# Mutating a nanobody against a DUF503 domain-containing protein

The target is a DUF503 domain-containing protein from Anaerolineaceae, and its sequence may represent one domain of that protein.

Target sequence: MVIGILTLHIEIPGCRSLKEKRSQIKPVLTRLHREFNLSTAELDLQDHRSQAVIGAALLTSDRNVAQASLMNVLTYFENHWPDLPVLQHQIELI

Starting nanobody: DVQLQASGGGSVQAGGSLRLSCVASQNISSFRNMGWYRQVPGSQRERVALIYKGRLYYAGSVEGRFTISRDNAKNSIYLQMNNLKPEDSAVYYCRAYRSSVYWGQGTQVTVSS

This is the structural model for those sequences.
Amino acid sequence: MVIGILTLHIEIPGCRSLKEKRSQIKPVLTRLHREFNLSTAELDLQDHRSQAVIGAALLTSDRNVAQASLMNVLTYFENHWPDLPVLQHQIELI
Amino acid sequence: DVQLQASGGGSVQAGGSLRLSCVASQNISSFRNMGWYRQVPGSQRERVALIYKGRLYYAGSVEGRFTISRDNAKNSIYLQMNNLKPEDSAVYYCRAYRSSVYWGQGTQVTVSS
């Protein structure tokens, strides 16, 4: 049993309010959830107006499947939201 | 395994210009992002400029005055800093990211009024 977790530290350039940030982040989380059938959430920096830490998590029986799936999520995010720079990412397999 | 060497800092009068350089020990085309951060004593490092997915990003306080650029042949990125102000005084660090975060050693910029 493997739990895979992708963490993305992102910027939301020009965002000046927490309300605006949440309105930008919610569609991202919803789309990643639907596209990859995994859990998504904002994990940290909830008080930061122009940055966020978002996460995606999946459960599988194979570490290589988990790693590959989460790399696909990262690539998908980078291609579909180039206006939300990824400052860094982390993949953790538990 | 990746080393970044930042240089080009110094002292300058307000209104002046400086150009920072950051040379990487590996091919810079392999990084997911590269950029410049700055830090004043007692504060966290803050992003000044970033190259990400072919786009350039700047902190609002430097937009229009600073320009980030890259030269793949020299494995380098640069920060051209024009119309410098005393509040730009800080230690400047280059940062690169691939699977890990890599930081250069800082270079001091001091702007006197």
């Amino acid at each position: 049993m493997v739990i895979g977790i992708l963490t993305l530290h992102i910027e939301i350039p020009g965002c000046r309010s927490l309300k605006e940030k949440r309105s930008q982040i919610k569609p991202v989380l919803t789309r990643l959830h639907r596209e990859f059938n995994l859990s998504t959430a904002e994990l940290d920096l909830q008080d930061h107006r122009s940055q966020a830490v978002i996460g995606a998590a999946l459960l599988t029986s194979d570490r290589n499947v988990a790693q590959a799936s989460l790399m696909n999520v990262l690539t998908y995010f980078e291609n579909h939201w180039p206006d939300l720079p990824v400052l860094q990412h982390q993949i953790e397999l538990i | 395994d990746v080393q970044l060497q930042a240089s080009g800092g110094g002292s300058v009068q307000a209104g002046g210009s400086l150009r920072l350089s950051c040379v990487a020990s590996q091919n810079i085309s392999s990084f997911r992002n590269m950029g410049w951060y700055r830090q004043v004593p007692g504060s966290q490092r803050e992003r000044v400029a970033l190259i990400y997915k072919g786009r350039l990003y700047y902190a609002g306080s430097v937009e229009g005055r600073f320009t980030i650029s890259r030269d793949n042949a020299k494995n380098s990125i640069y920060l051209q800093m024009n119309n410098l102000k005393p509040e730009d005084s800080a230690v400047y660090y280059c940062r690169a990211y691939r699977s890990s975060v890599y930081w250069g050693q800082g270079t001091q910029v001091t702007v006197s009024s």

The site centred on a proline-rich target loop, P82 to V86, and the strand that follows it, L87 to H89. Helix residues such as L74, E78 and N79 lay on one flank, with E11 and P13 also nearby. Numbering is sequential along each chain and follows no antibody scheme.

Every structure and binding effect described here was computed, and none was measured. Each step mutated the running best, initially the starting nanobody, and was judged against it.

## Step 1: Y57H and Y97H

Together, Y57H in CDR2 and Y97H in CDR3 were predicted to be helpful, and the double mutant became the running best. Binder H97 kept the tyrosine's contacts, lying along target L87, Q88 and H89 and hydrogen bonding to the backbone and side chain of H89. The smaller ring at binder position 57 still touched target P85 but gave up P13 and a hydrogen bond to the P82 backbone.

Elsewhere, binder R55 gained a salt bridge to target D83, while binder N33 and R95 lost hydrogen bonds to target L87 and Q88, respectively. This step alone could not apportion the credit.

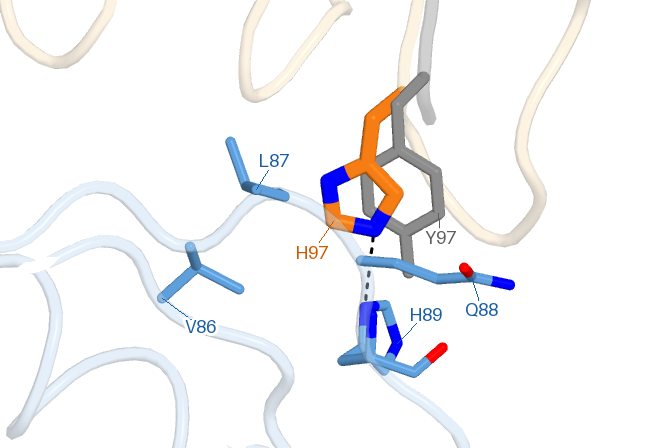
Y97H beside target V86, L87, Q88 and H89, with the old side chain in gray, the new one in orange and target residues in blue. The close-ups each come from a single predicted structure, whose polar contacts are dashed; a bond that most other predictions lack is treated as absent in the text.

## Step 2: H97Y

Restoring tyrosine with H97Y was predicted to be harmful, so histidine stayed. Both rings made the same contacts with the target strand, and binder R32 even gained contact with target H89. The reversion showed that histidine was preferred here in this background, though the contacts did not explain why.

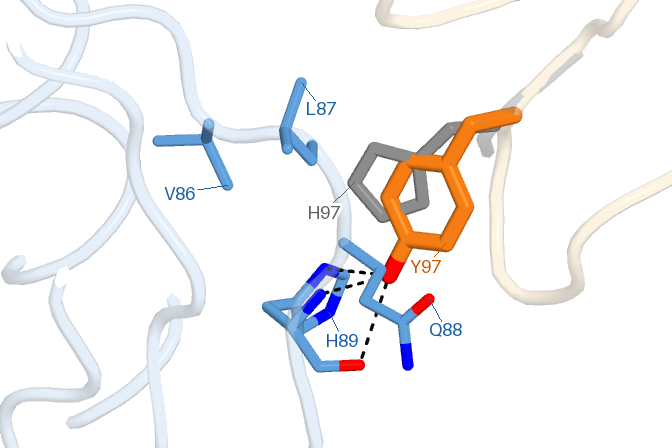
H97Y with target V86, L87, Q88 and H89.

## Step 3: N33Y

N33Y, in CDR1, was predicted to be very harmful. The binder's asparagine had hydrogen bonded to the backbone of target V86, and with tyrosine the complex could not be modelled reliably. A small amide suits exposed backbone, whereas a bulky ring may not have fitted so close to it.

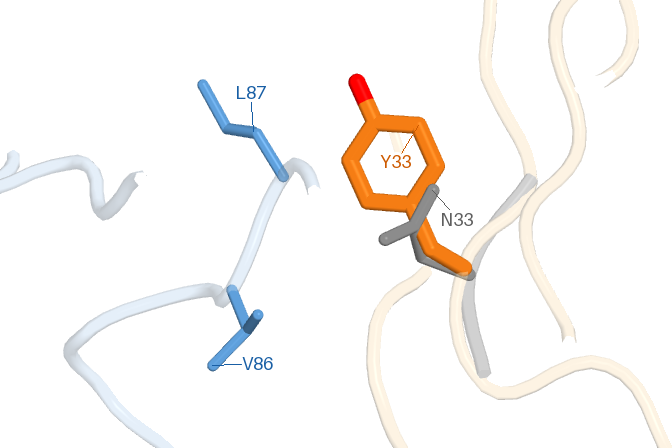
N33Y near target V86 and L87, with the variant overlaid on the earlier design's pose.

## Step 4: N33M and L50P

Pairing N33M with L50P in CDR2 was also predicted to do great harm, and no dependable binding arrangement emerged. Methionine lacks the amide that bonded binder N33 to target V86. Proline replaced a leucine resting on target P85 and may have distorted the binder's backbone. Either mutation could have been responsible.

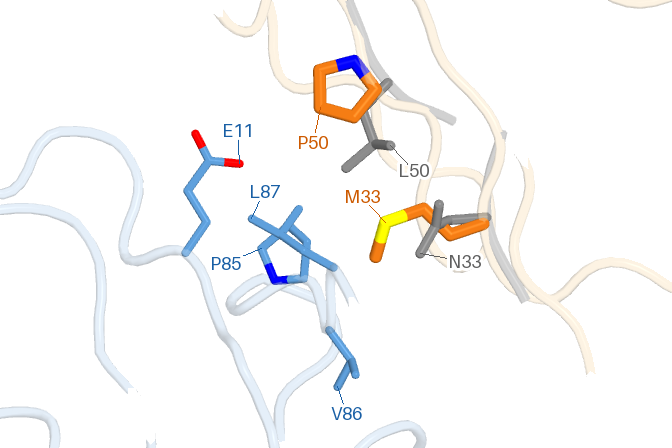
N33M and L50P near target E11, P85, V86 and L87, superimposed on the earlier design's pose.

## Step 5: R55V

The prediction for R55V, in CDR2, was a very harmful one. The binder's arginine had lain against target P82 and D83 and formed a salt bridge with the latter. Valine is short and uncharged, so it probably could not fill that role, and the variant's placement on the target was uncertain.

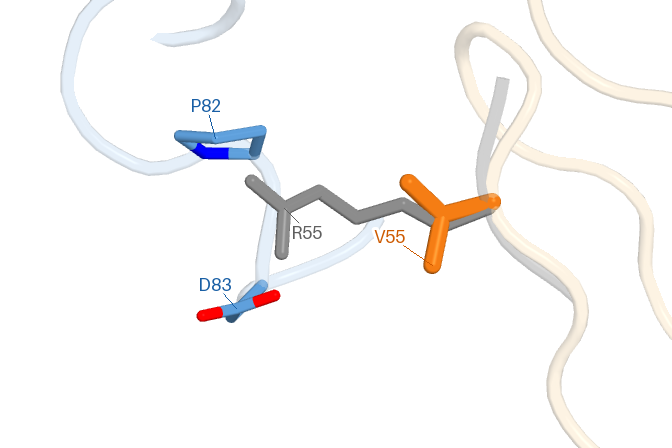
R55V near target P82 and D83, shown in the earlier design's pose.

## Step 6: R55K

R55K was predicted to be harmless but brought no gain, so arginine remained. Lysine preserved both the packing against target P82 and D83 and the salt bridge. Length and positive charge apparently mattered more than arginine's particular head group.

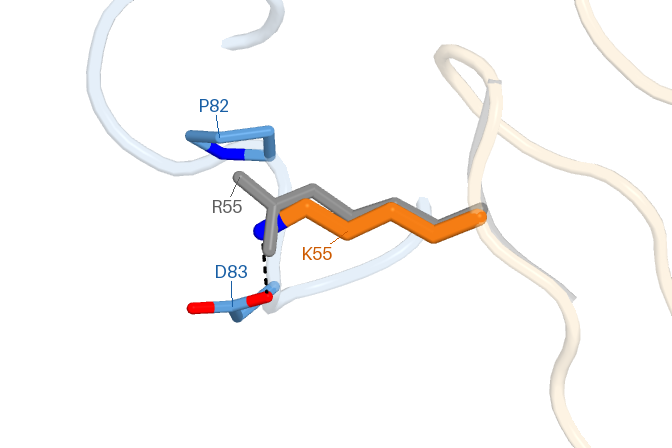
R55K with target P82 and D83.

## Step 7: N33M and R55S

The combination of N33M and R55S came out as very harmful in the prediction, with no trustworthy model of the complex. It removed the binder side chains that had hydrogen bonded to target V86 and paired with target D83. Both positions had already looked sensitive, so neither could be singled out.

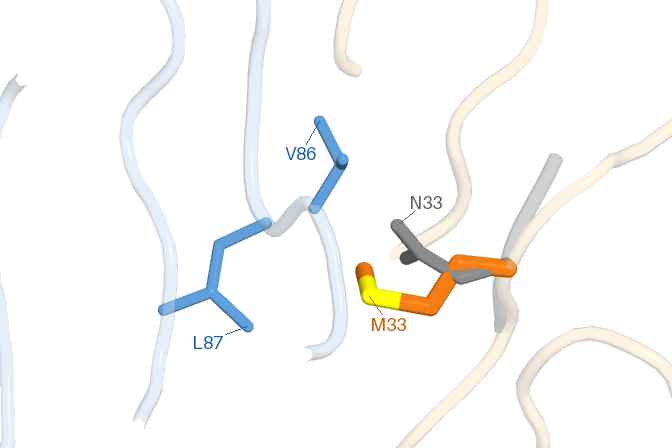
N33M near target V86 and L87, with the variant placed in the earlier design's pose.

## Step 8: N33F and H57R

Introducing N33F with H57R was predicted to be severely harmful. Binder N33 had bonded to the target V86 backbone and binder H57 had touched target P85, but the variant found no convincing position. Phenylalanine at 33 recalled the tyrosine of step 3 and might have been enough to cause this, leaving the effect of arginine at 57 unknown.

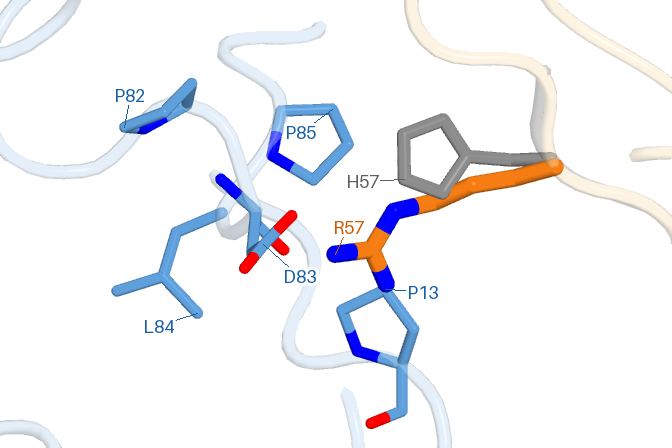
H57R near target P13, P82, D83, L84 and P85, overlaid on the earlier design's pose.

## Step 9: H57F

H57F was predicted to be helpful and joined H97 in the new running best. Where histidine had reached only target P85, phenylalanine also touched P13 and D83. Aromatic faces sit well against proline rings, so broader nonpolar contact plausibly explained the gain.

Binder N33 also recovered its hydrogen bond to the target L87 backbone. Binder R55 lost its contact and salt bridge with target D83, so a design could improve without that ion pair.

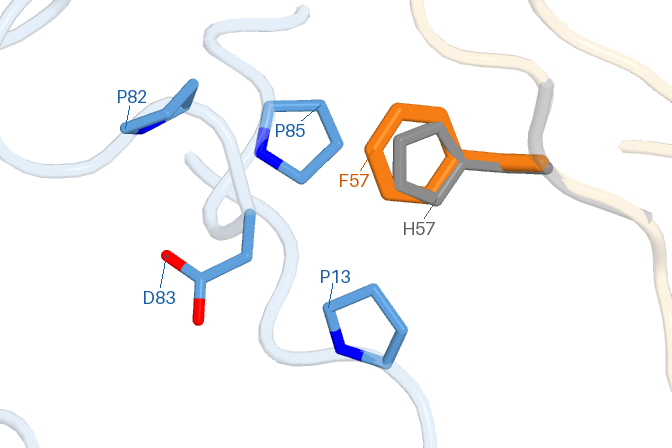
H57F with target P13, P82, D83 and P85.

## Step 10: S99T

In CDR3, S99T was predicted to be harmless, with no appreciable benefit, and was not kept. Serine and threonine each only grazed target H89. At this edge of the interface, an extra methyl group seemed to have little to interact with.

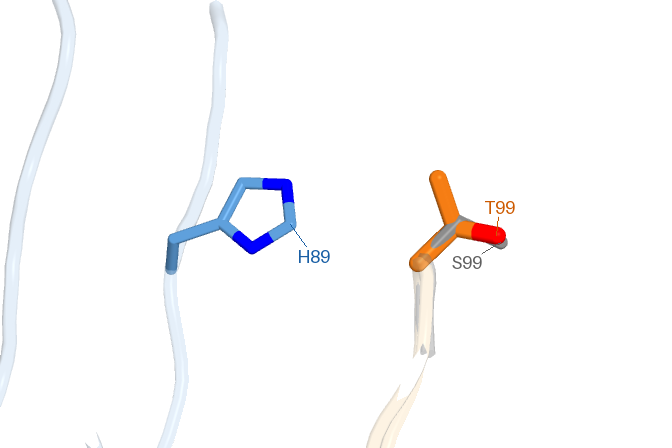
S99T with target H89.

## Step 11: R55V

Tried again with F57 in place, R55V was predicted to be very harmful. Arginine had touched target P82, while valine held no consistent contact with the target. Since the running best already lacked the D83 salt bridge, the long side chain evidently offered something beyond that bond.

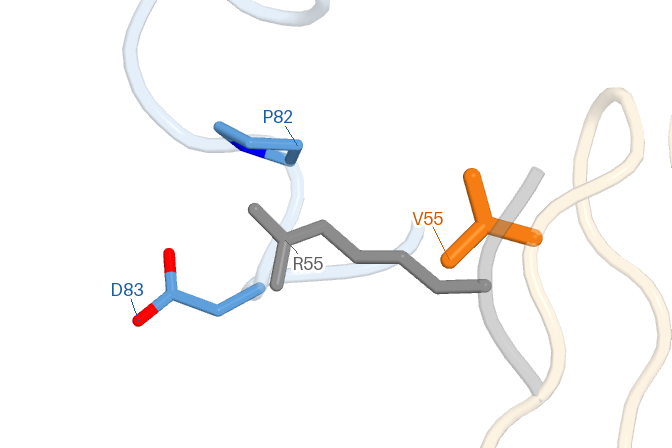
R55V with target P82 and D83.

## Step 12: R55Y

A large harmful effect was predicted for R55Y as well, although tyrosine still touched target P82. Binder H97 lost its packing against target H89 and gained a hydrogen bond to the L87 backbone, hinting at a shifted fit. Taken with valine and lysine, this suggested that reach alone was insufficient, and that flexibility or positive charge near the acidic loop also counted.

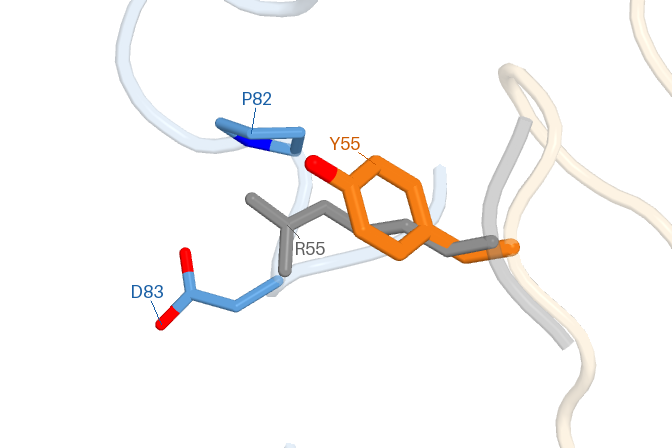
R55Y with target P82 and D83.

## Step 13: Y52F and R95Y

Y52F in CDR2 and R95Y in CDR3 were jointly predicted to be very harmful. Binder F52 kept its contacts with target P82, P85 and V86 and added E78, but without a hydroxyl it lost the hydrogen bond to the V86 backbone. Binder Y95 bonded to the target L87 backbone as arginine had, while binder N33 stopped doing so. The lost hydrogen bonds or the lost charge may have mattered, but the two mutations were not separated.

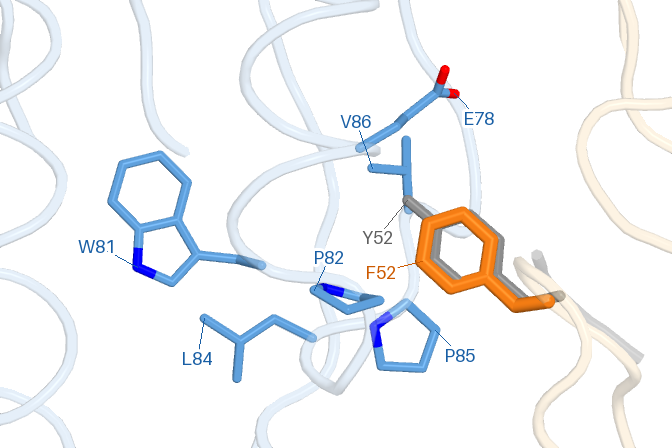
Y52F with target E78, W81, P82, L84, P85 and V86.

## Step 14: R32Y and S99D

Combining R32Y in CDR1 with S99D was predicted to be highly harmful, and the binding geometry became unreliable. Binder R32 had rested on target L74 and formed a salt bridge with E78, which tyrosine cannot do. Binder S99 was peripheral, making R32Y the likelier cause, although aspartate's added negative charge could also have hurt against this acidic site.

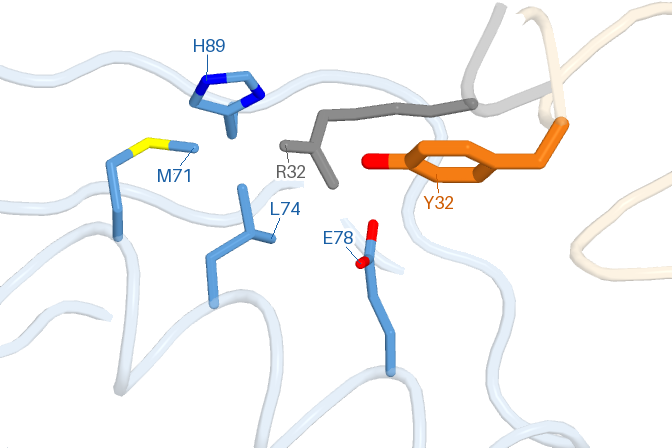
R32Y near target M71, L74, E78 and H89, superimposed on the earlier design's pose.

## Step 15: L50F

On its own, L50F was predicted to be very harmful. Phenylalanine kept the leucine's contact with target P85 and extended to L87. However, binder H97 lost its packing against L87, and binder F57 lost touch with target D83. The larger ring may have crowded the interface, gaining its own contact at the expense of others.

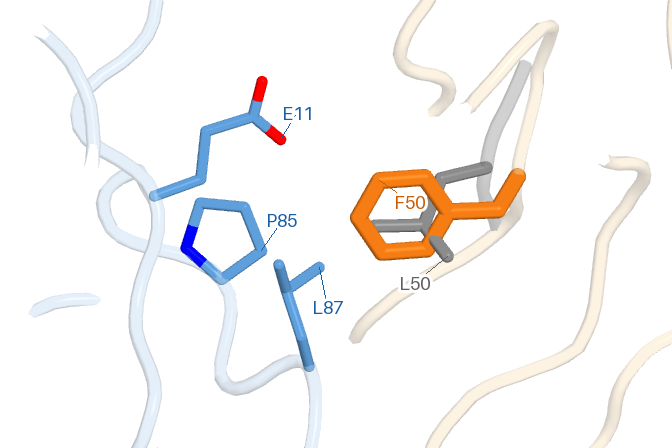
L50F with target E11, P85 and L87.

## Step 16: Y52M

With Y52M, the predicted effect was strongly harmful and no credible complex was obtained. The binder's tyrosine had covered target P82, P85 and V86 while hydrogen bonding to the V86 backbone. Methionine offers neither a flat ring nor a hydroxyl, so hydrophobicity alone appeared inadequate here.

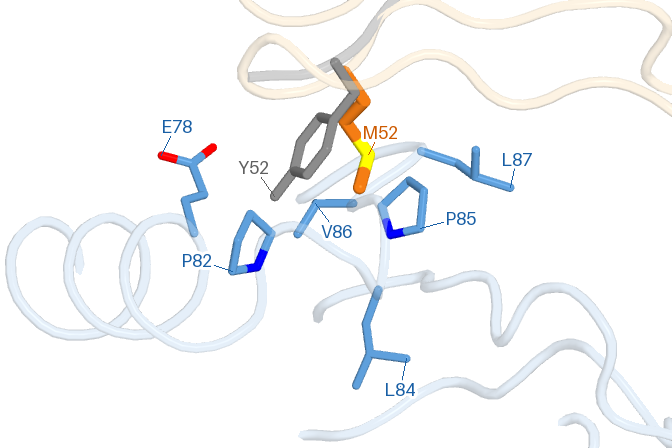
Y52M near target E78, P82, L84, P85, V86 and L87, shown in the earlier design's pose.

## Step 17: Y52F and F57L

Y52F together with F57L was predicted to be very harmful. Binder F52 touched target D83 and P85 but lost P82 and V86, including the backbone hydrogen bond. Binder L57 retained only target P13. Binder N33 also lost its bond to target L87, and binder H97 its packing against target H89.

Binder R55 regained the salt bridge to target D83 and binder H97 bonded to the target V86 backbone, but these did not compensate. Every variant lacking the Y52 hydroxyl fared badly, which suggested a role for it, though Y52F was never tested alone.

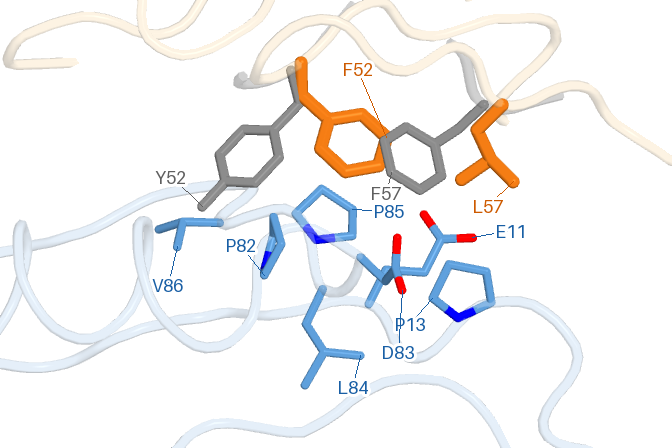
Y52F and F57L with target E11, P13, P82, D83, L84, P85 and V86.

## The resulting design

The best design overall came from step 9 and differed from the start by Y57F and Y97H. It was predicted to be a large improvement on the starting nanobody, and its interface was modelled with confidence.

Final nanobody: DVQLQASGGGSVQAGGSLRLSCVASQNISSFRNMGWYRQVPGSQRERVALIYKGRLFYAGSVEGRFTISRDNAKNSIYLQMNNLKPEDSAVYYCRAHRSSVYWGQGTQVTVSS

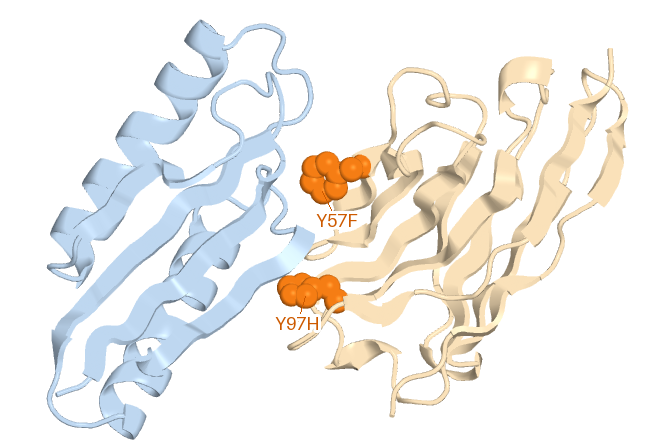
The whole final complex, with the target in pale blue, the binder in pale orange and side chains that differ from the start as orange spheres.

## What this target wants from a binder

The predictions favored aromatic rings against the target's prolines: tyrosine at binder position 52, over P82 and P85, and phenylalanine at 57, over P13 and P85. Leucine suited binder position 50 beside them. Along the target's V86 and L87 backbone, they favored hydrogen-bonding side chains, supplied by binder N33, Y52 and R95. At binder position 97, facing target L87 to H89, histidine was preferred to tyrosine.

Around this core, the models favored a long, positive side chain, arginine or lysine, at binder position 55. Binder R32 and R47 paired with target E78 and E11, binder K53 met target E78 and N79, and binder V101 touched target Q88, though none of these was tested alone. Binder position 99 tolerated serine or threonine.

The predictions argued against bulky replacements for binder N33, a ring at 50, valine or tyrosine at 55, and methionine at 52. They also showed that an added contact or salt bridge was no assurance of improvement when the fit along the target's loop and strand was disturbed.